Minibinder variants against Caenorhabditis Elongator complex protein 6

The target is Elongator complex protein 6 from Caenorhabditis, or possibly one domain of it.

Target sequence: MIKILKGQEDVFNGLVVCEELGNASSLPMVLHFLSVASTSNQKVTIITSKYTETNYKLVCSKAGIRWVPSQINFLEVLQPFGSFDVDVKQMMDDLIEKISGHGASVILFDDASLFEQLGAKPVDVVIFLHKIYSHLKKSIAESSVLFAPFSICSTASTLLQTRCRVFVQMTPVGHGFGKDASSKAVFTIRSQSGPTTKKGILLSGERTINGSWVSVE

Starting binder sequence: SIMAGVRAIRYLIRFLRRQSGGAARATLERTQALLAMFKRYPGADENPDARQLYAEVERAEAERRRRQ

This is the structural model for those sequences.
């Protein structure tokens, strides 16, 4: 079982936005949220453009994360057919409709920068993510999260730095080795008393994904 | 539209260089399927961005074959 953010679940609640710098990967964070959701019997929606369902099942199996199909609403955004008939704004509206009513308390993108890359205006992406967040099922007893990683630094991700609960900047550690890539993560967590910063190293291996905290400042 | 297709295919190409193993194979298959559909779209062969896209796809496929 993956425990990469154990003891920190209360700071990864709400709207969590991430920027992947260089070749850094947010996949360890996606797997963390899936692991937590599996053990807590939470409904999950996954919106993907980078990986297939088969890819996620394989990575979850290697990481010891139980894949629970009855809890997972899996939405692949880029399909071979129909992609040319719908503009990006209609694609985003269709996604909101598919998400609404599912009652997911965990909503994960594997790449939220897709929409700007397909031509969406930055402000429309910000509005889109906030609309999806409004459909997030919230509970006092369990963490609820919308995770939106950006594979590029974008105007939308810049606007979101002050419009999210947690902002994460991920940078690579070393050169990465295929499946065994590690990342440094800098978390900016917003509260009424202002932002606080936490630093972590997210290690990924064939069977484990580990996280550790480095002292802030 | 034609530009929606160009952007979608370019998006997928970006990950061919980052991904490995089964993920990269799946991305290549999706890229090839989208490209096949795109080539049948009216006006695709006359669009300058589309012609550049075909070259980009060919280069990405060649680079991937050399890595394997």

All structures and outcomes here are computed predictions, and real binding may differ.

Trial 1 makes three swaps in the starting binder: A8I, F15H and F38Q. Ala8 grazes the target's Leu78 and Leu118, Phe15 rests against its Lys50 and Ser151, and Phe38 meets its Phe84. The variant is predicted to bind far worse and is dropped. It cannot be placed reliably on the target, so there are no contacts to show which swap is responsible.

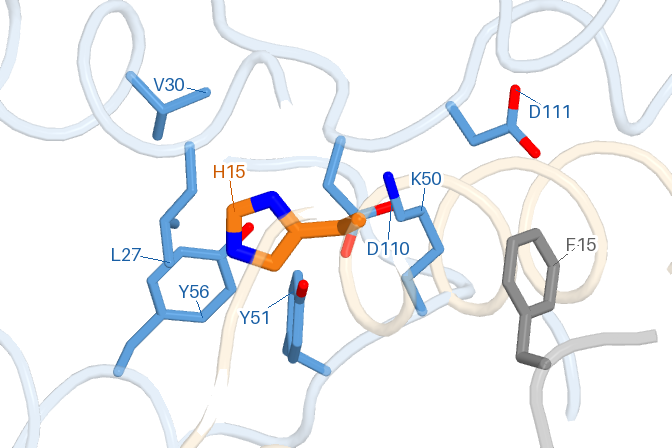
F15H laid onto the earlier pose near target Lys50, Tyr51 and Asp111, with the old side chain gray, the new one orange and target residues blue. The close-ups each come from a single predicted structure, whose polar contacts are dashed; the text goes by what most predictions agree on, which may be fewer bonds.

Trial 2 tries Y11L, Q19Y and A23K on the starting design. Tyr11 hydrogen-bonds to target Ser49 and Asp111 while lying against Leu78, Leu114 and Gln117. Binder Gln19 bonds to the backbone of target Lys50, and Ala23 touches target Tyr51. This variant underperforms badly in silico, with no dependable bound position. Leucine cannot make tyrosine's hydrogen bonds, which is one plausible cause, but the larger side chains at 19 and 23 could also interfere.

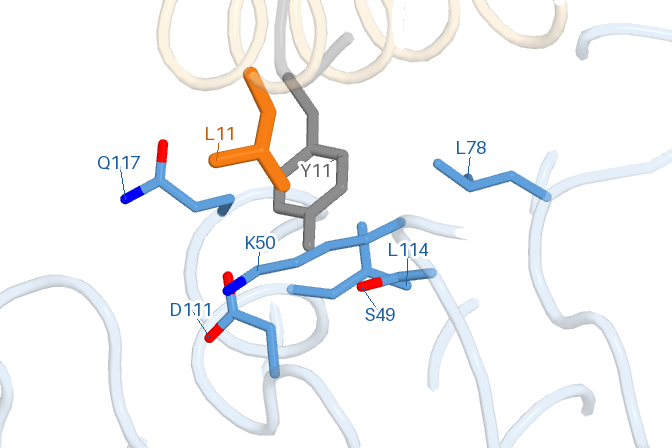
Y11L among target Ser49, Leu78, Asp111, Leu114 and Gln117.

Trial 3 is the single swap L34H in the binder's second helix, where leucine touches target Pro80 and Phe84. It is predicted to boost binding and is carried forward. His34 lies along the target loop from Leu78 to Pro80 and hydrogen-bonds to the Leu78 backbone, while binder Ala8 also settles against Leu78. A closer fit to this loop probably helps at this stage of the design.

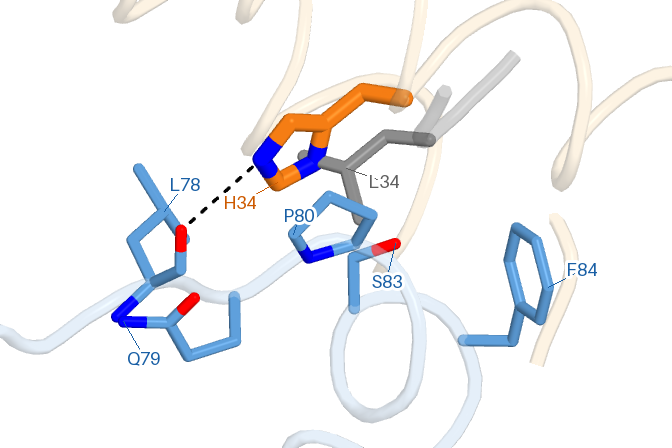
L34H beside target Leu78, Gln79, Pro80 and Phe84.

Trial 4 makes R30V, one turn earlier in that helix, where arginine hydrogen-bonds to the backbone of target Ser49. The variant is predicted to bind much more weakly, so Arg30 stays. Val30 leans on target Tyr51, which loses its contact with binder Ala23 and gains a hydrogen bond with binder Gln19. A branched, nonpolar side chain may suit this spot poorly and shift how its neighbours sit.

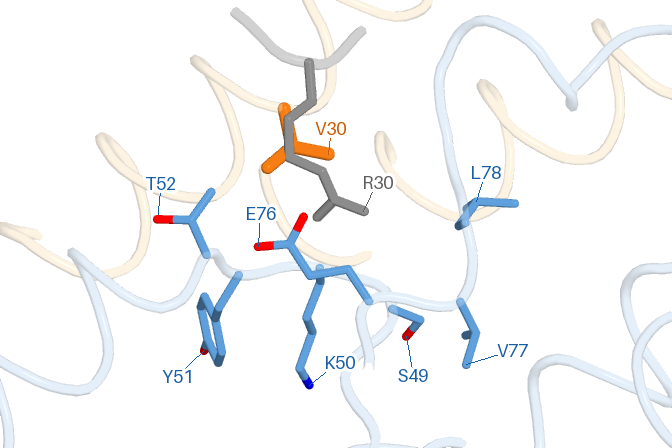
R30V near target Ser49, Lys50 and Tyr51.

Trial 5 combines A4L, F15Q and G22P. Ala4 touches target Phe84, Phe15 contacts target Lys50, Asp111 and Ser151, and Gly22 just reaches target Asn55. The combination outperforms the best design so far in silico, and all three swaps are kept. Leu4 meets target Phe81 and Leu118, Gln15 stays against Lys50, and Pro22 picks up target Leu58, though binder Ala33 and Met37 lose contacts. Added nonpolar contact and a polar residue beside the charged Lys50 could both help, but their effects cannot be separated.

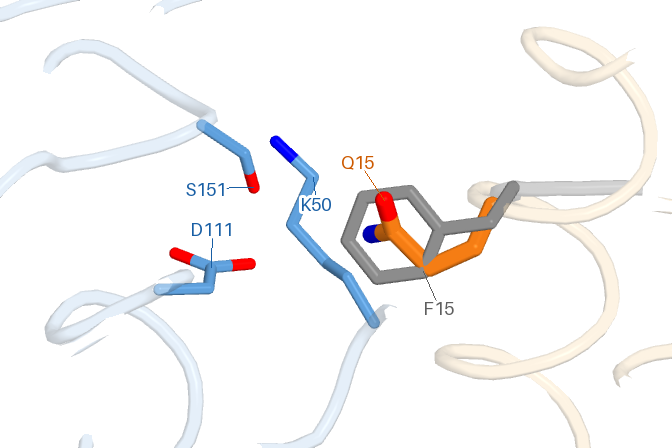
F15Q with target Lys50, Asp111 and Ser151.

Trial 6 makes L4Y in the first helix, replacing the leucine that contacts target Phe81 and Leu118. Predicted binding is about the same, and Leu4 remains. Tyr4 spreads over target Phe84, Val86, Val88, Met91 and Leu118, but binder Ile2, Ala8 and His34 give up contacts with Phe81 or Phe84. The patch seems to have room for a ring, with gains and losses perhaps cancelling.

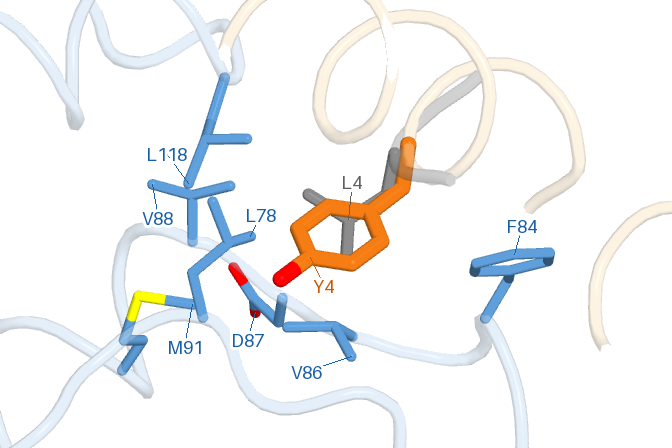
L4Y near target Phe84, Val86, Val88, Met91 and Leu118.

Trial 7 brings together H34F, F38L and R64Y. His34 runs along target Leu78 to Phe81 and bonds to the Leu78 backbone, Phe38 touches target Phe84, and Arg64 in the third helix has no lasting target contact. The variant is predicted to bind more tightly and becomes the best design so far. Phe34 lacks the hydrogen bond but covers target Leu78, Gln79, Pro80, Ser83 and Phe84. Leu38 still meets Phe84, Tyr64 stays off the interface, and binder Ala33 and Met37 regain contact with the loop. A better nonpolar fit there may explain the gain, though no single swap can be credited.

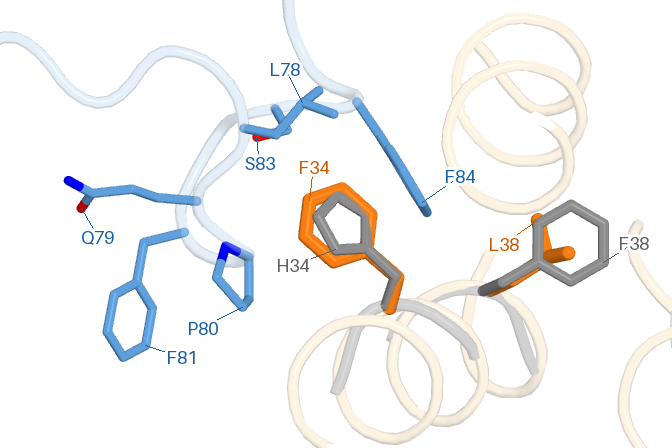
H34F and F38L by target Leu78, Pro80, Phe81 and Phe84.

Trial 8 makes P22A, F34I and Y41R. Pro22 has a backbone hydrogen bond to target Asn55 and touches Leu58, Phe34 spans the target loop around Pro80, and Tyr41 rests on target Phe84. The variant performs about as well in silico and is not adopted. Ile34 holds only Pro80 and Phe84, while Ala22 and Arg41 merely brush the target. New contacts from binder Arg7 and Ala8 may compensate.

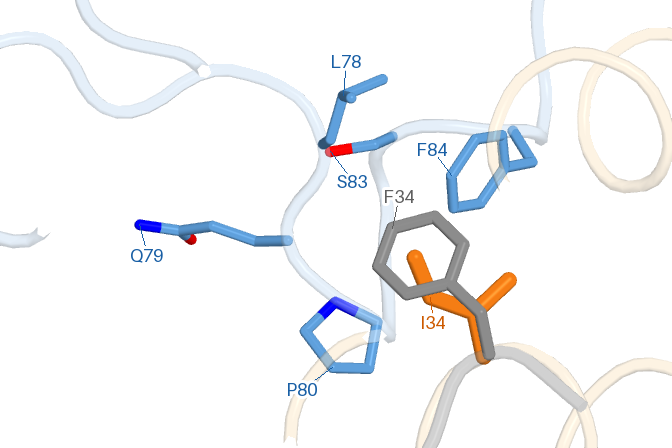
F34I beside target Leu78, Pro80 and Phe84.

Trial 9 tries Q15Y, L38P and R67M. Gln15 lies against target Lys50 and Leu38 against target Phe84, while Arg67 makes no stable target contact. These swaps are predicted to diminish binding sharply and are discarded, with no reliable complex to inspect. Proline may disrupt the second helix, since it cannot donate a backbone hydrogen bond. Tyrosine at 15 could also contribute, although phenylalanine fits there in earlier designs.

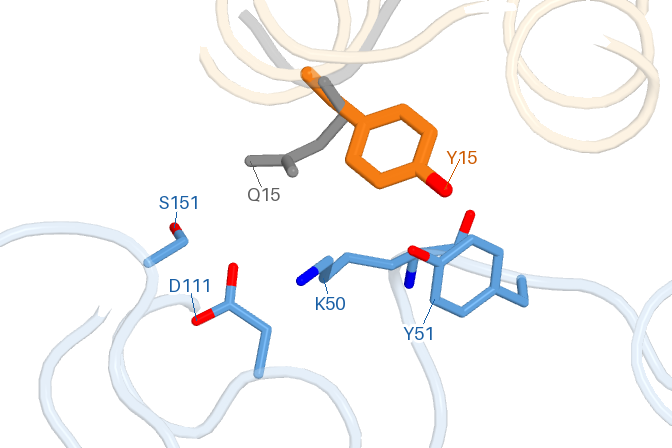
Q15Y laid onto the earlier pose, with target Lys50, Tyr51, Asp111 and Ser151.

Trial 10 combines P22A, R30Q and F34H. Pro22 contacts target Asn55 and Leu58, Arg30 bonds to the backbone of target Ser49 and Lys50, and Phe34 covers the Pro80 loop. Predicted binding hardly changes, and the swaps are not kept. Ala22 makes only faint contact, Gln30 bonds to the backbone of target Leu78, and His34 touches Leu78, Pro80 and Phe84. Glutamine's new bond may stand in for those of arginine, and either ring appears acceptable at 34.

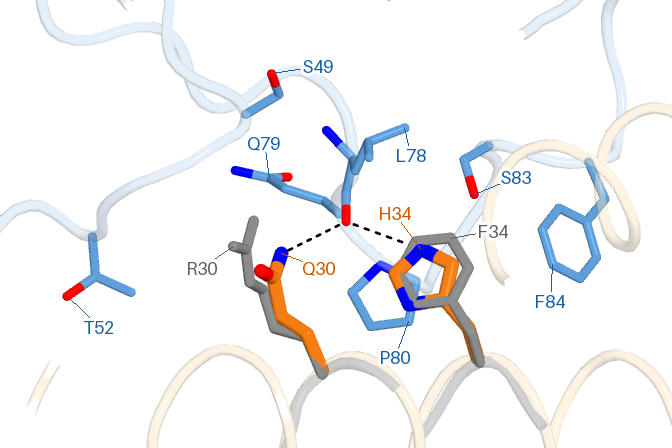
F34H and R30Q near target Ser49, Leu78, Pro80 and Phe84.

Trial 11 is A33Y, at a second-helix alanine that touches target Pro80. The variant is predicted to bind about equally well, so Ala33 stays. Tyr33 meets the same proline and finds no new partner, while binder Arg18 loses its bond to the backbone of target Ser151. The extra bulk apparently has little to engage.

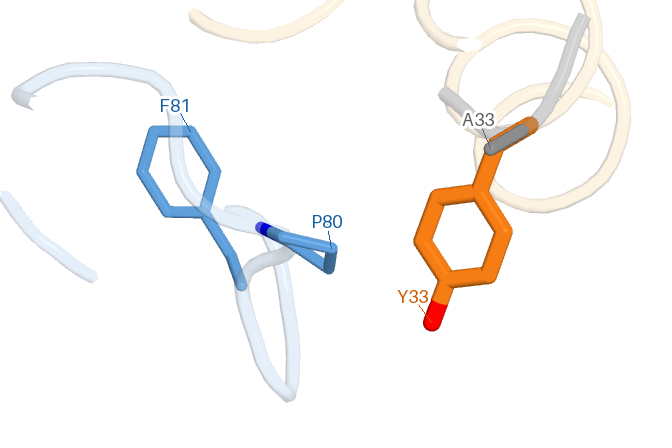
A33Y next to target Pro80 and Phe81.

Trial 12 makes R30D, reversing the charge of the residue that bonds to the backbone of target Ser49 and Lys50. In silico it is roughly level with the best design so far, which is retained. Asp30 has no persistent target contact, binder Pro22 loses target Asn55 and Leu58, and binder Met37 gains target Gly82. Arginine's bonds thus seem dispensable here. The earlier drop with valine may reflect its nonpolar character, or a design that was then less tolerant.

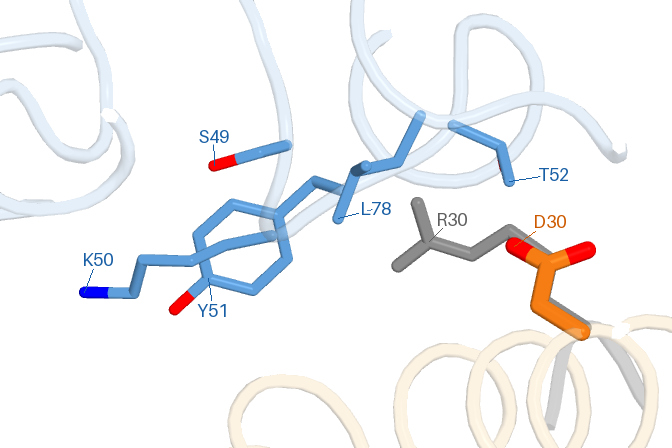
R30D near target Ser49, Lys50 and Tyr51.

Trial 13 tries Y11K, R17M and P22T. Tyr11 bonds to target Ser49 and Asp111 amid Leu78, Leu114 and Gln117, Arg17 skims target Phe177, and Pro22 meets target Asn55 and Leu58. The variant is predicted to bind worse and is set aside. Lys11 keeps the contacts with Leu78, Leu114 and Gln117 and forms a salt bridge with Asp111, but loses Ser49. Met17 and Thr22 make little or no contact, and binder Arg14 loses its bond to Gln117. Since alanine is tolerated at 22, the missing tyrosine is the likelier cause, though it is not tested alone.

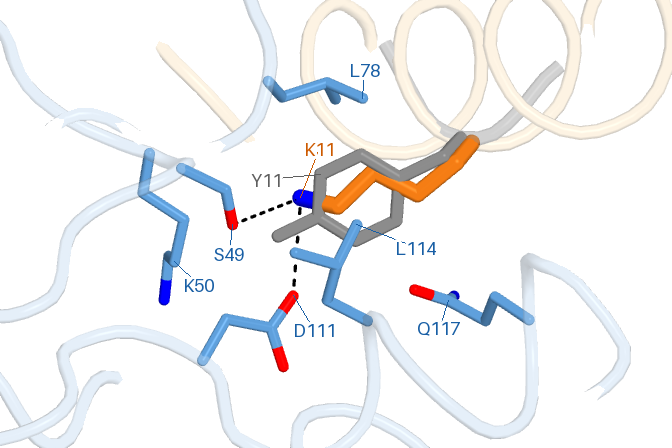
Y11K among target Ser49, Leu78, Asp111, Leu114 and Gln117.

Trial 14 makes R14Y, F34M and R67V. Arg14 hydrogen-bonds to target Gln117, Phe34 lies across the Pro80 loop, and Arg67 is off the interface. Predicted binding is essentially unchanged, and none of the swaps is carried forward. Tyr14 bonds to the backbone of target Ser151 and touches Ile152, Met34 contacts target Leu78, Gln79 and Phe84, and Val67 stays clear. Binder Gln15 gains bonds to target Asp111 and Ser151, so one set of polar contacts may be replacing another.

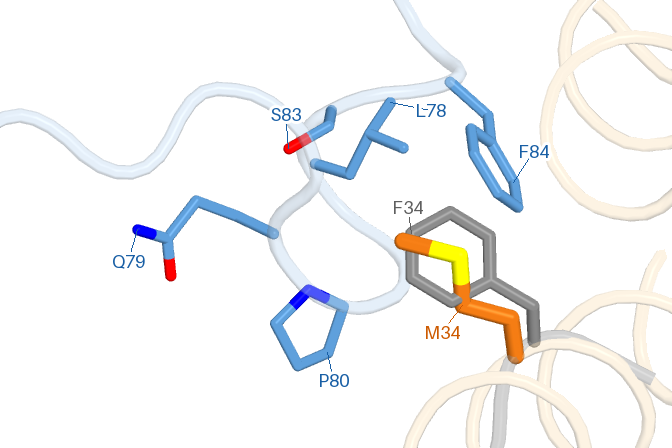
F34M beside target Leu78, Gln79, Pro80 and Phe84.

Trial 15 makes F34L alone, removing the ring that touches target Leu78, Gln79, Pro80, Ser83 and Phe84. The variant is predicted to bind about as tightly, and Phe34 stays. Leu34 reaches only Pro80 and Phe84, which appears sufficient. Histidine's advantage over leucine in trial 3 may therefore depend on the surrounding sequence, and the gain in trial 7 need not come from phenylalanine.

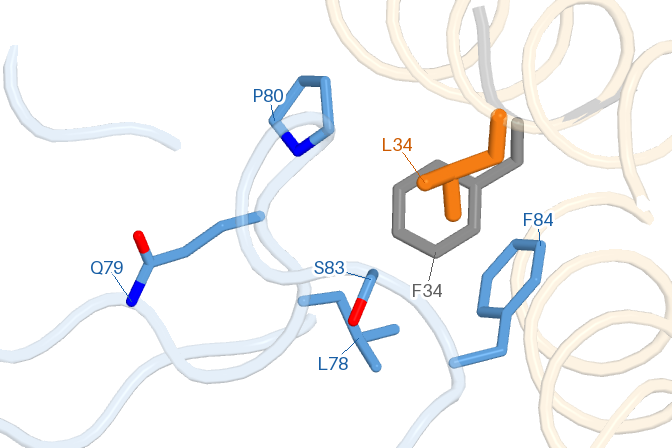
F34L beside target Leu78, Pro80, Ser83 and Phe84.

The best design overall comes from trial 7. It differs from the start by A4L, F15Q, G22P, L34F, F38L and R64Y, and is predicted to bind far better.

Final binder sequence: SIMLGVRAIRYLIRQLRRQSGPAARATLERTQAFLAMLKRYPGADENPDARQLYAEVERAEAEYRRRQ

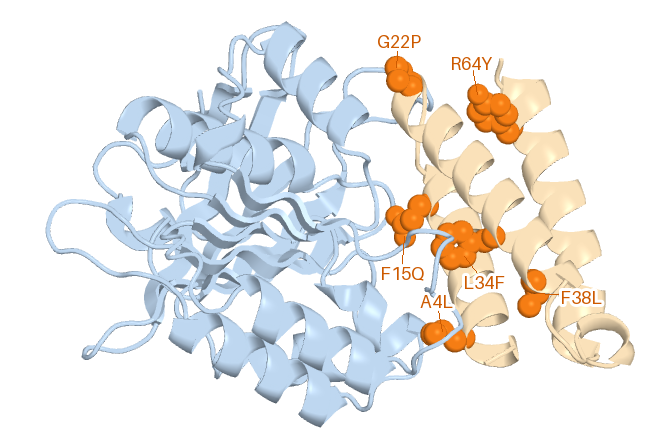
The final complex, with the target pale blue, the binder pale orange and side chains that differ from the start as orange spheres.

Against this target, the predictions favor a first helix centred on Tyr11, whose ring lies against target Leu78 and Leu114 and which bonds to Ser49 and Asp111. Both variants lacking it underperform, although each carries other swaps. Around it, the favored design puts a nonpolar Leu4 on target Phe84 and Leu118, a polar Gln15 by target Lys50, and Arg18 in a salt bridge with target Glu20. Binder Ser1 pairs backbone to backbone with Phe84.

On the second helix, the predictions favor mostly nonpolar cover for target Pro80 and Phe84, supplied by binder positions 33, 34, 37 and 38. Position 34 accepts phenylalanine, leucine, isoleucine, methionine or histidine in the later designs, position 30 accepts arginine, glutamine or aspartate, and position 22 takes proline or alanine. Enlarging position 4 or 33 to tyrosine brings no predicted gain. The predictions argue against valine at 30 and, less certainly because the swaps come in groups, against replacing Tyr11 or putting proline or glutamine at 38.